# Tuning a minibinder against a bacterial phosphoesterase

Target, a bacterial phosphoesterase: MIYLFASDIHGSAYYMHKLMEAYKRNRASRLILLGDLLYHGPRNDLPREYNPKKTYALLNSLKESIICVRGNCDTEVDQMVLDFPILSDYSSLFLEELGDKMIYLSHGHLKQPPLKKGDILVSGHTHIPLAKEEDGLFLVNPGSVAIPKGGYPPTYSLYEDRTFSILDFDDNMLMKLSV

Starting binder, 74 residues: GPREGEEYVSVLRFKTKEDVLAYAEHVSMLFDLEPDEFDSALEILSEAFSNSKYRIEGFEDEDGDFVFEFYLKQ

Structure prediction before any mutation:
């Protein structure tokens, strides 16, 4: 099973197309979104091909495959146009291969969920990719699909066989973390 | 507050008027509204939700925050 994690699309139709291509070419079974889907956010520059309407149409075409948590830019207005739930503050995944360890999903703008040693936290919000172990926890951020910060390119993350990887849209691997 | 039979659903909160106006522009884009035809962000939001199950109240709270509360109509 391959899962694709992505975050902070901010209404970029250009990068939403790139994300769909990555989802298909990697044969991912789920697209897991850490929030900030349609609205650019007033303190960000507009992403390439900012077009929230085209972006939500593309997202809705994948509605059955998407798991999503709420980012700080996501509102009830956005939920009205998206055909999958987007307003959960937190979510979690349990994979048989991980035993009693949990993958927590949280955008990163709210209080961090309670984590047990060995748990994985996948977050967005900072627009900065991350894949590291710290203090007995695994911390992953796929970066921003469209508005990267910290000198990084636009990125997404794959999970397969207990391993997270961070990739740009030319599929150069930037980071790797075995959990 | 909720009217009879309504249920409180959610709230949007903004620290500045500039953030409210930027958000109203986003709403206008999503719903093909012309922002210059409205006198306020509340009017834009209310128009976007006019055929929905939601009613919206807008106000400035004690801390100076701009608040939009969403209620589910019966």
């Amino acid at each position: 099973m391959i899962y694709l994690f992505a975050s902070d699309i901010h209404g970029s139709a250009y990068y939403m197309h790139k994300l769909m291509e990555a989802y298909k070419r990697n044969r991912a079974s789920r697209l897991i979104l850490l929030g900030d889907l349609l609205y650019h956010g007033p303190r960000n520059d507009l992403p390439r091909e900012y077009n929230p309407k085209k972006t939500y149409a593309l997202l809705n075409s994948l509605k059955e495959s998407i798991i999503c948590v709420r980012g700080n830019c996501d509102t009830e207005v956005d939920q009205m146009v998206l055909d999958f739930p987007i307003l959960s503050d937190y979510s979690s995944l349990f994979l048989e291969e991980l035993g009693d360890k949990m993958i927590y999903l949280s955008h990163g703008h709210l209080k961090q969920p309670p984590l047990k040693k060995g748990d994985i936290l996948v977050s967005g919000h900072t627009h900065i990719p991350l894949a590291k172990e710290e203090d007995g926890l695994f911390l992953v951020n796929p970066g921003s699909v469209a508005i990267p910060k910290g000198g990084y390119p636009p990125t997404y993350s794959l999970y397969e066989d207990r391993t997270f990887s961070i990739l740009d849209f030319d599929d150069n691997m930037l980071m790797k973390l075995s959990v | 507050g909720p009217r009879e039979g309504e249920e409180y659903v959610s709230v949007l909160r903004f620290k500045t008027k500039e953030d409210v106006l930027a958000y109203a522009e986003h709403v206008s884009m999503l719903f093909d509204l012309e922002p210059d035809e409205f006198d306020s962000a509340l009017e834009i939001l209310s128009e976007a939700f006019s055929n929905s199950k939601y009613r919206i109240e807008g106000f400035e709270d004690e801390d100076g925050d701009f608040v939009f509360e969403f209620y589910l109509k019966q």

The site on the target combined a nonpolar helical patch (Pro52, Tyr56, Val77, Met80 and Val81) with charged neighbours (Lys53, Glu76 and Asp78). Loops beside it supplied Leu38, Tyr39, Pro42, Arg43, Tyr50 and Thr75. The binder laid its first helix across this surface, supported by its second helix and its strands.

All structures and outcomes here were computed, and none was tested experimentally. Each candidate was compared with the template, meaning the best design up to that point.

## 1. A22Q/V27M/F49Y

We began with A22Q/V27M/F49Y, and the predicted loss was large. In the binder, Ala22 had grazed target Tyr39, Val27 had rested on target Val77, and Phe49 had covered target Glu76, Val77 and Met80. The candidate could not be placed reliably. A longer methionine or an added hydroxyl may have disturbed the fit around target Val77, but the substitutions could not be judged separately.

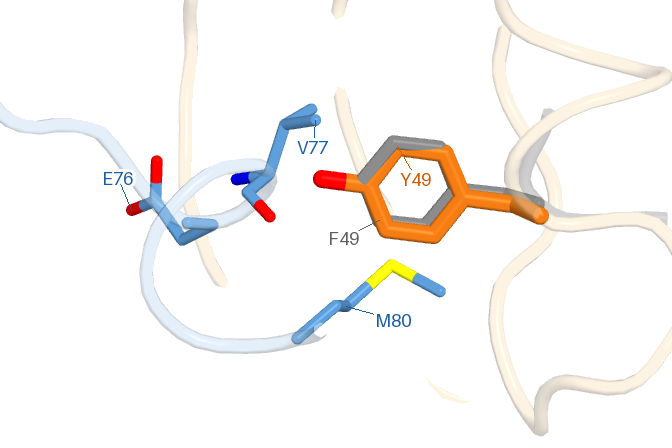
F49Y beside target Glu76, Val77 and Met80, with the old side chain gray, the new one orange and target residues blue. Throughout, dashed lines are the polar contacts of just the one model drawn; some don't hold up in repeat predictions, and the text doesn't count them.

## 2. S10E/H26R/L45H

S10E/H26R/L45H ranked far lower than the template, with an uncertain binding position. Binder Ser10 had hydrogen-bonded to target Glu76, so a glutamate there risked repulsion. Binder His26 had nestled among target Leu38, Tyr39 and Pro52 while bonding to Asp78, and arginine removed its ring. Histidine also brought polarity to binder position 45, near target Val77. Any of these could have contributed.

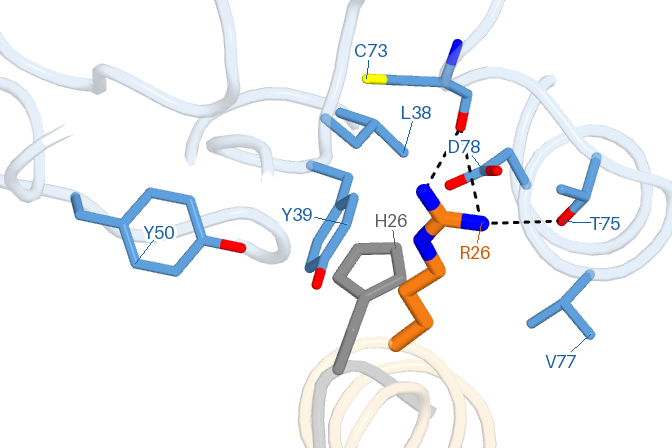
H26R with target residues including Leu38, Tyr39 and Asp78.

## 3. V27D

With V27D alone, the modelled interaction got much weaker, and no dependable complex emerged. Val27, on the binder's first helix, had made a nonpolar contact with target Val77. Aspartate is similar in size, but burying its charge against a hydrocarbon surface would probably cost favorable interactions with water and return little.

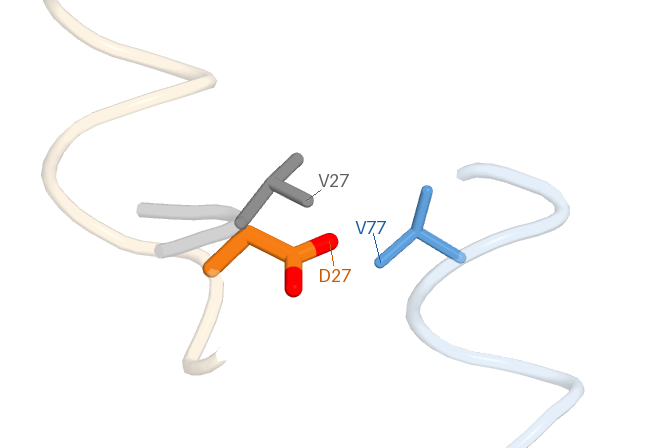
V27D overlaid on the earlier design's pose, beside target Val77.

## 4. A22K

A22K brought a predicted gain. Where alanine on the binder's first helix had only brushed target Tyr39, lysine lay against target Pro42 and hydrogen-bonded to its backbone. Binder Asp32 also gained packing against target Lys53. Lysine seemed to suit this loop because it offered both a hydrocarbon stem and a hydrogen-bond donor at its tip. This candidate became the template.

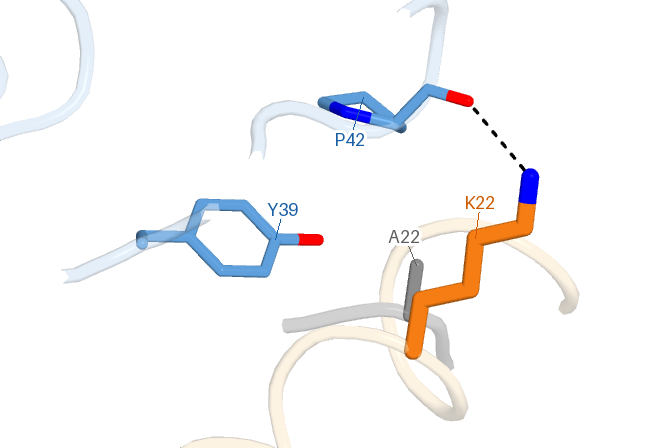
A22K beside target Tyr39 and Pro42.

## 5. L12F/Y23H/F31L

The predicted effect of L12F/Y23H/F31L was strongly negative. Binder Leu12 had touched target Thr75, and binder Tyr23 had bonded to that threonine while contacting Tyr39 and Val77. Binder Phe31 had spanned target Val77, Met80 and Val81. The candidate's placement was doubtful, perhaps because two large aromatics shrank while a strand residue grew.

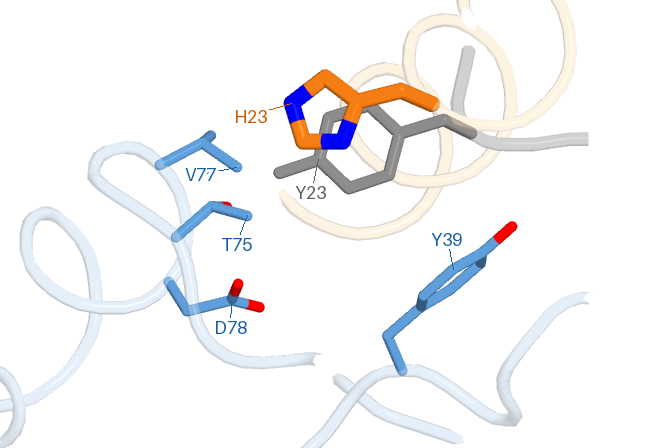
Y23H among target Tyr39, Thr75, Val77 and Asp78.

## 6. L45V

L45V left the ranking essentially unchanged. Leu45, on the binder's second helix, had only just reached target Val77, and the shorter valine made no consistent contact. Binder Tyr23 also lost its packing against target Tyr39. The leucine's light touch apparently contributed little, and we kept the template.

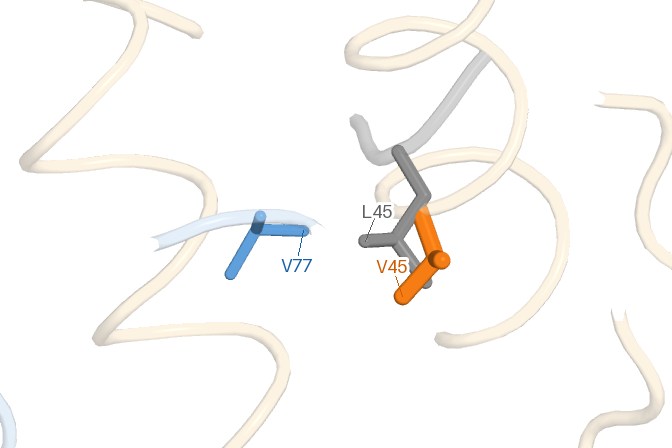
L45V near target Val77.

## 7. V27I

V27I ranked lower. The binder's contact with target Val77 gave way to a complex whose arrangement was uncertain. Isoleucine keeps valine's nonpolar, branched character and adds just one carbon. Taken with the aspartate result, this suggested that position 27 was sensitive to size as well as polarity.

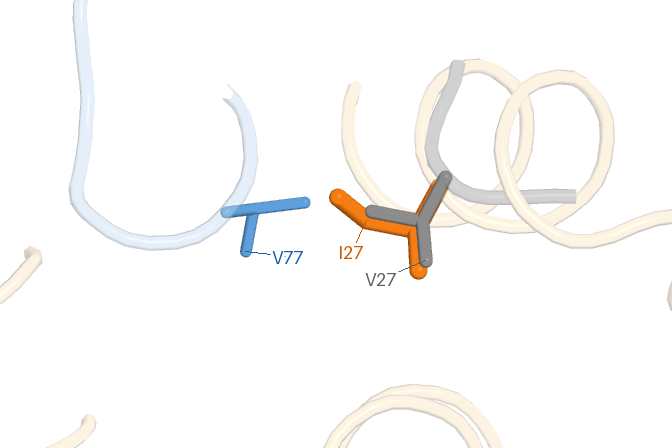
V27I beside target Val77.

## 8. H26Y

H26Y made the modelled interaction much stronger. On the binder's first helix, tyrosine kept histidine's contacts with target Leu38, Tyr39 and Pro52 and its hydrogen bond to Asp78, although a bond to target Tyr50 disappeared. The larger ring may have filled this recess better while its hydroxyl satisfied the aspartate.

The surroundings shifted too. Binder Met29 moved from target Tyr50 to Lys53, and binder Phe49 and Tyr54 gained contact with target Glu76. Binder Tyr23 and Asp32 lost packing against target Thr75 and Lys53, respectively. We carried Tyr26 forward alongside Lys22.

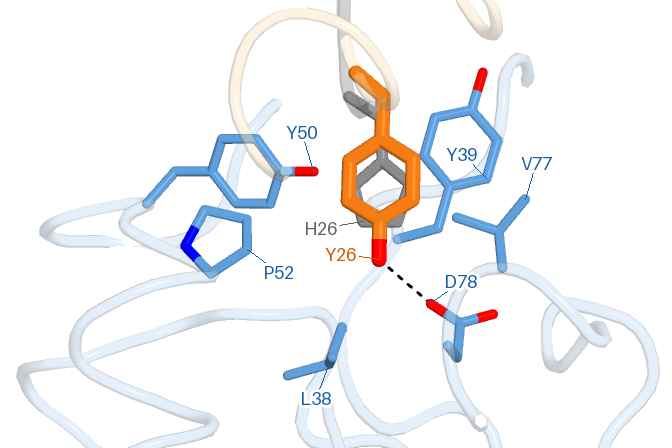
H26Y among target Leu38, Tyr39, Tyr50, Pro52, Val77 and Asp78.

## 9. K22V/D32L/Y54R

For K22V/D32L/Y54R, the result was a predicted loss. Binder Val22 still touched target Pro42 and removed a positive charge near target Arg43, but it gave up the backbone hydrogen bond. Leu32, in a binder loop, lay against target Lys53 without the former salt bridge. On the binder's second strand, Arg54 formed a new salt bridge to target Glu76, while binder Ser10 lost its bond to that glutamate. Along with smaller packing shifts, the lost polar contacts may have outweighed the new one.

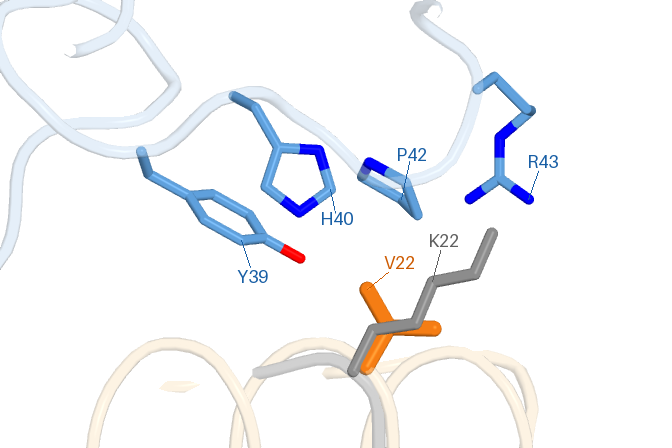
K22V beside target Tyr39, His40, Pro42 and Arg43.

## 10. Y26R

Y26R weakened the modelled interaction sharply and left the binder without a well-defined position. In principle, arginine could have paired with target Asp78. However, binder Tyr26 had also fitted against target Leu38, Tyr39 and Pro52, and a flexible, charged chain was probably a poor substitute for its ring.

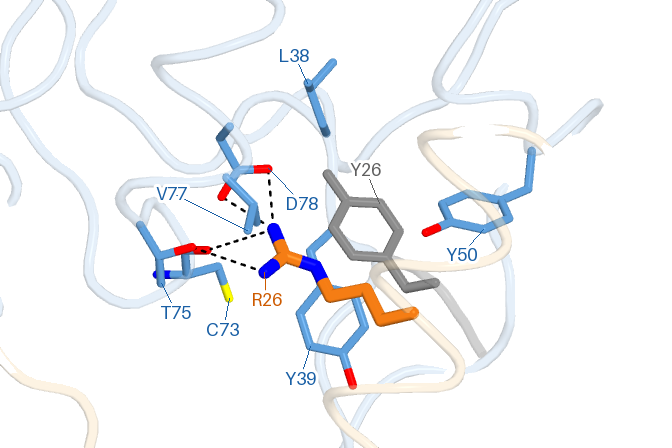
Y26R with target residues including Leu38, Tyr39, Tyr50 and Asp78.

## 11. Y26F/D32Q/L45I

Y26F/D32Q/L45I ranked far below the template, and its docking was unreliable. Phenylalanine kept a ring at binder position 26 but lacked the hydroxyl that had bonded to target Asp78. Glutamine removed the charge that had paired with target Lys53, while isoleucine altered a marginal contact with target Val77. The polar losses were plausible causes, though neither was isolated.

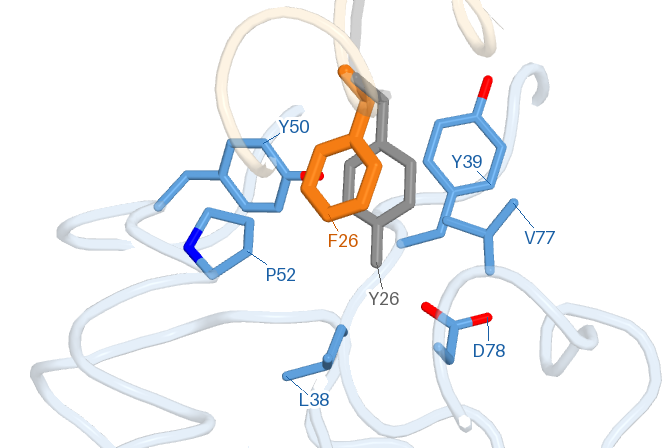
Y26F overlaid on the earlier design's pose, with target residues including Leu38, Tyr39, Pro52 and Asp78.

## 12. M29I/S46L/F70I

M29I/S46L/F70I had a positive predicted effect. Ile29, on the binder's first helix, met target Pro52 and Lys53 as methionine had. Ile70, on its third strand, preserved the contact with target Glu76. Position 46, on its second helix, made no lasting target contact before or after, and binder Ser52 lost touch with target Met80. These contacts did not explain the gain, and no single substitution could take the credit. All three entered the template.

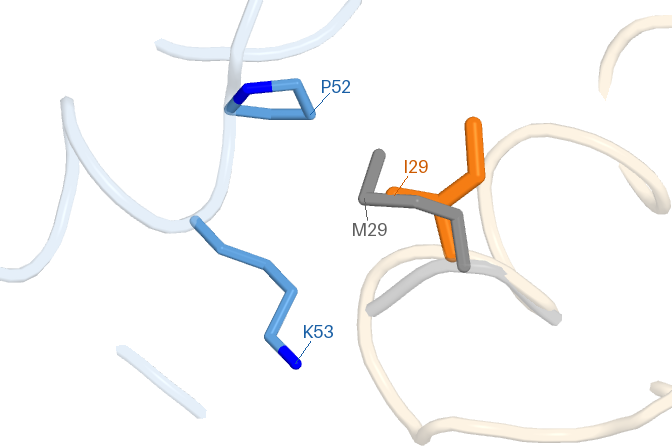
M29I beside target Pro52 and Lys53.

## 13. Y26Q

Y26Q produced a large predicted loss, with no trustworthy placement. Glutamine could have donated a hydrogen bond to target Asp78, but it offered no broad face to target Leu38, Tyr39 and Pro52. As with arginine, polarity without a ring appeared insufficient at binder position 26.

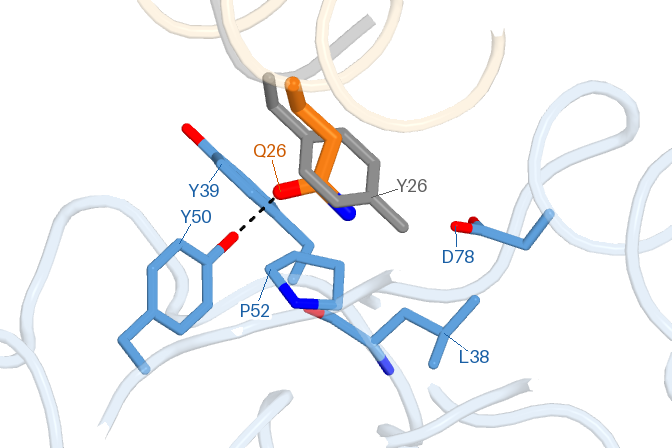
Y26Q among target Leu38, Tyr39, Tyr50, Pro52 and Asp78.

## 14. D19I/Y23Q/L30F

The modelled interaction became far weaker with D19I/Y23Q/L30F, all on the binder's first helix. Isoleucine could not reproduce Asp19's salt bridge to target Arg43. Glutamine removed the ring that had contacted target Tyr39 and Val77, and phenylalanine added bulk where Leu30 had met target Pro52 and Tyr56. With the resulting structure in doubt, we could not tell which mattered most.

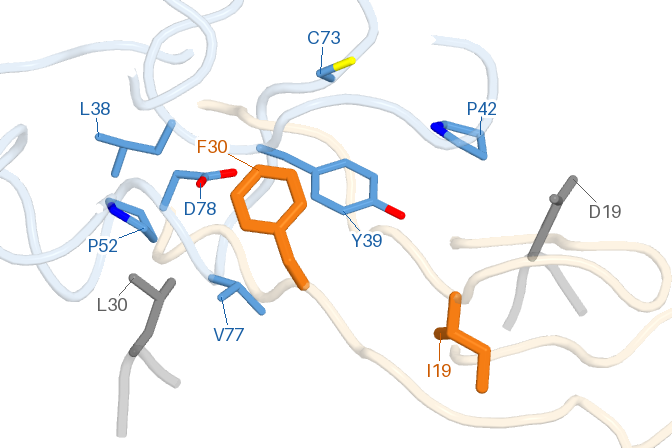
L30F and D19I overlaid on the earlier design's pose, with target residues including Tyr39, Pro42, Pro52 and Val77.

## 15. I70V

I70V ranked about level with the template. Binder Val70 still touched target Glu76, and binder Ser52 regained contact with target Met80. Phenylalanine, isoleucine and valine had each reached that glutamate, which suggested some freedom of size on this strand. The template retained Ile70.

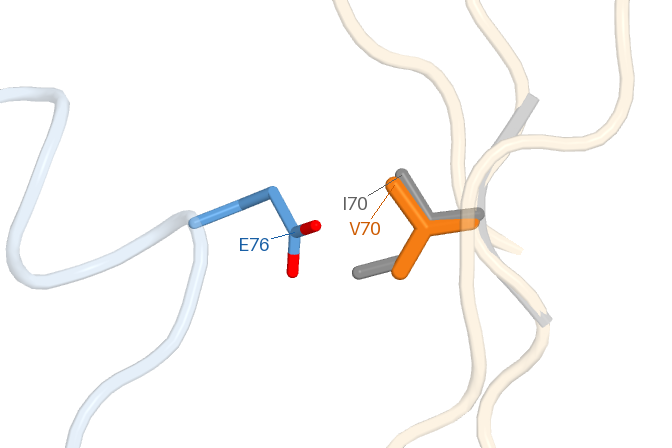
I70V beside target Glu76.

## 16. L30E

L30E had a strongly negative predicted effect, and the binder's position could not be established. Binder Leu30 had sat against the rings of target Pro52 and Tyr56. Glutamate probably lost that nonpolar fit and brought a charge that was costly to bury, even with target Lys53 nearby.

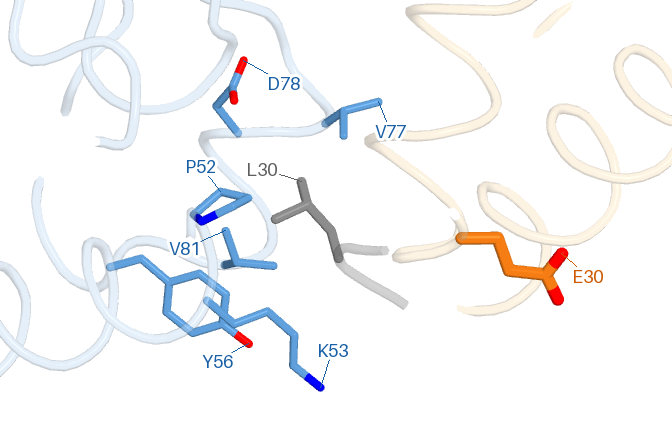
L30E overlaid on the earlier design's pose, with target residues including Pro52, Lys53 and Tyr56.

## What this target wants

The best design was candidate 12, carrying A22K/H26Y/M29I/S46L/F70I. It ranked far higher than the start, and its interface was predicted with confidence.

Final binder: GPREGEEYVSVLRFKTKEDVLKYAEYVSILFDLEPDEFDSALEILLEAFSNSKYRIEGFEDEDGDFVFEIYLKQ

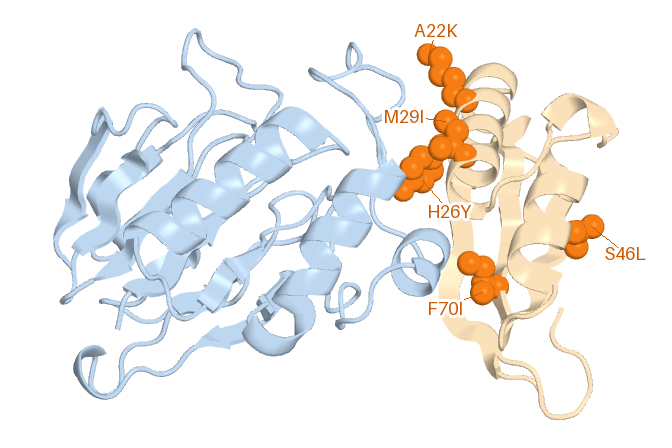
The final complex, with the target pale blue, the binder pale orange and side chains that differ from the start as orange spheres.

The predictions favored an interface carried by the binder's first helix. Position 26 did best with tyrosine, offering a ring to target Leu38, Tyr39 and Pro52 and a hydrogen-bond donor to Asp78. Position 27 preferred a compact valine against target Val77, and position 30 suited leucine against target Pro52 and Tyr56. At position 22, lysine was favored over alanine, apparently for its reach to target Pro42.

Other contacts looked worth keeping, although they were changed only in combination. Binder Tyr23, Phe31 and Phe49 supplied aromatic surface along the target from Tyr39 to Met80 and Val81. Binder Asp19 and Asp32 paired with target Arg43 and Lys53, and binder Ser10 bonded to target Glu76. Binder positions 45 and 70 tolerated a smaller nonpolar residue.

Above all, the predictions argued against acidic side chains at binder positions 27 and 30, extra bulk at 27, and trading the ring at 26 for a flexible polar chain.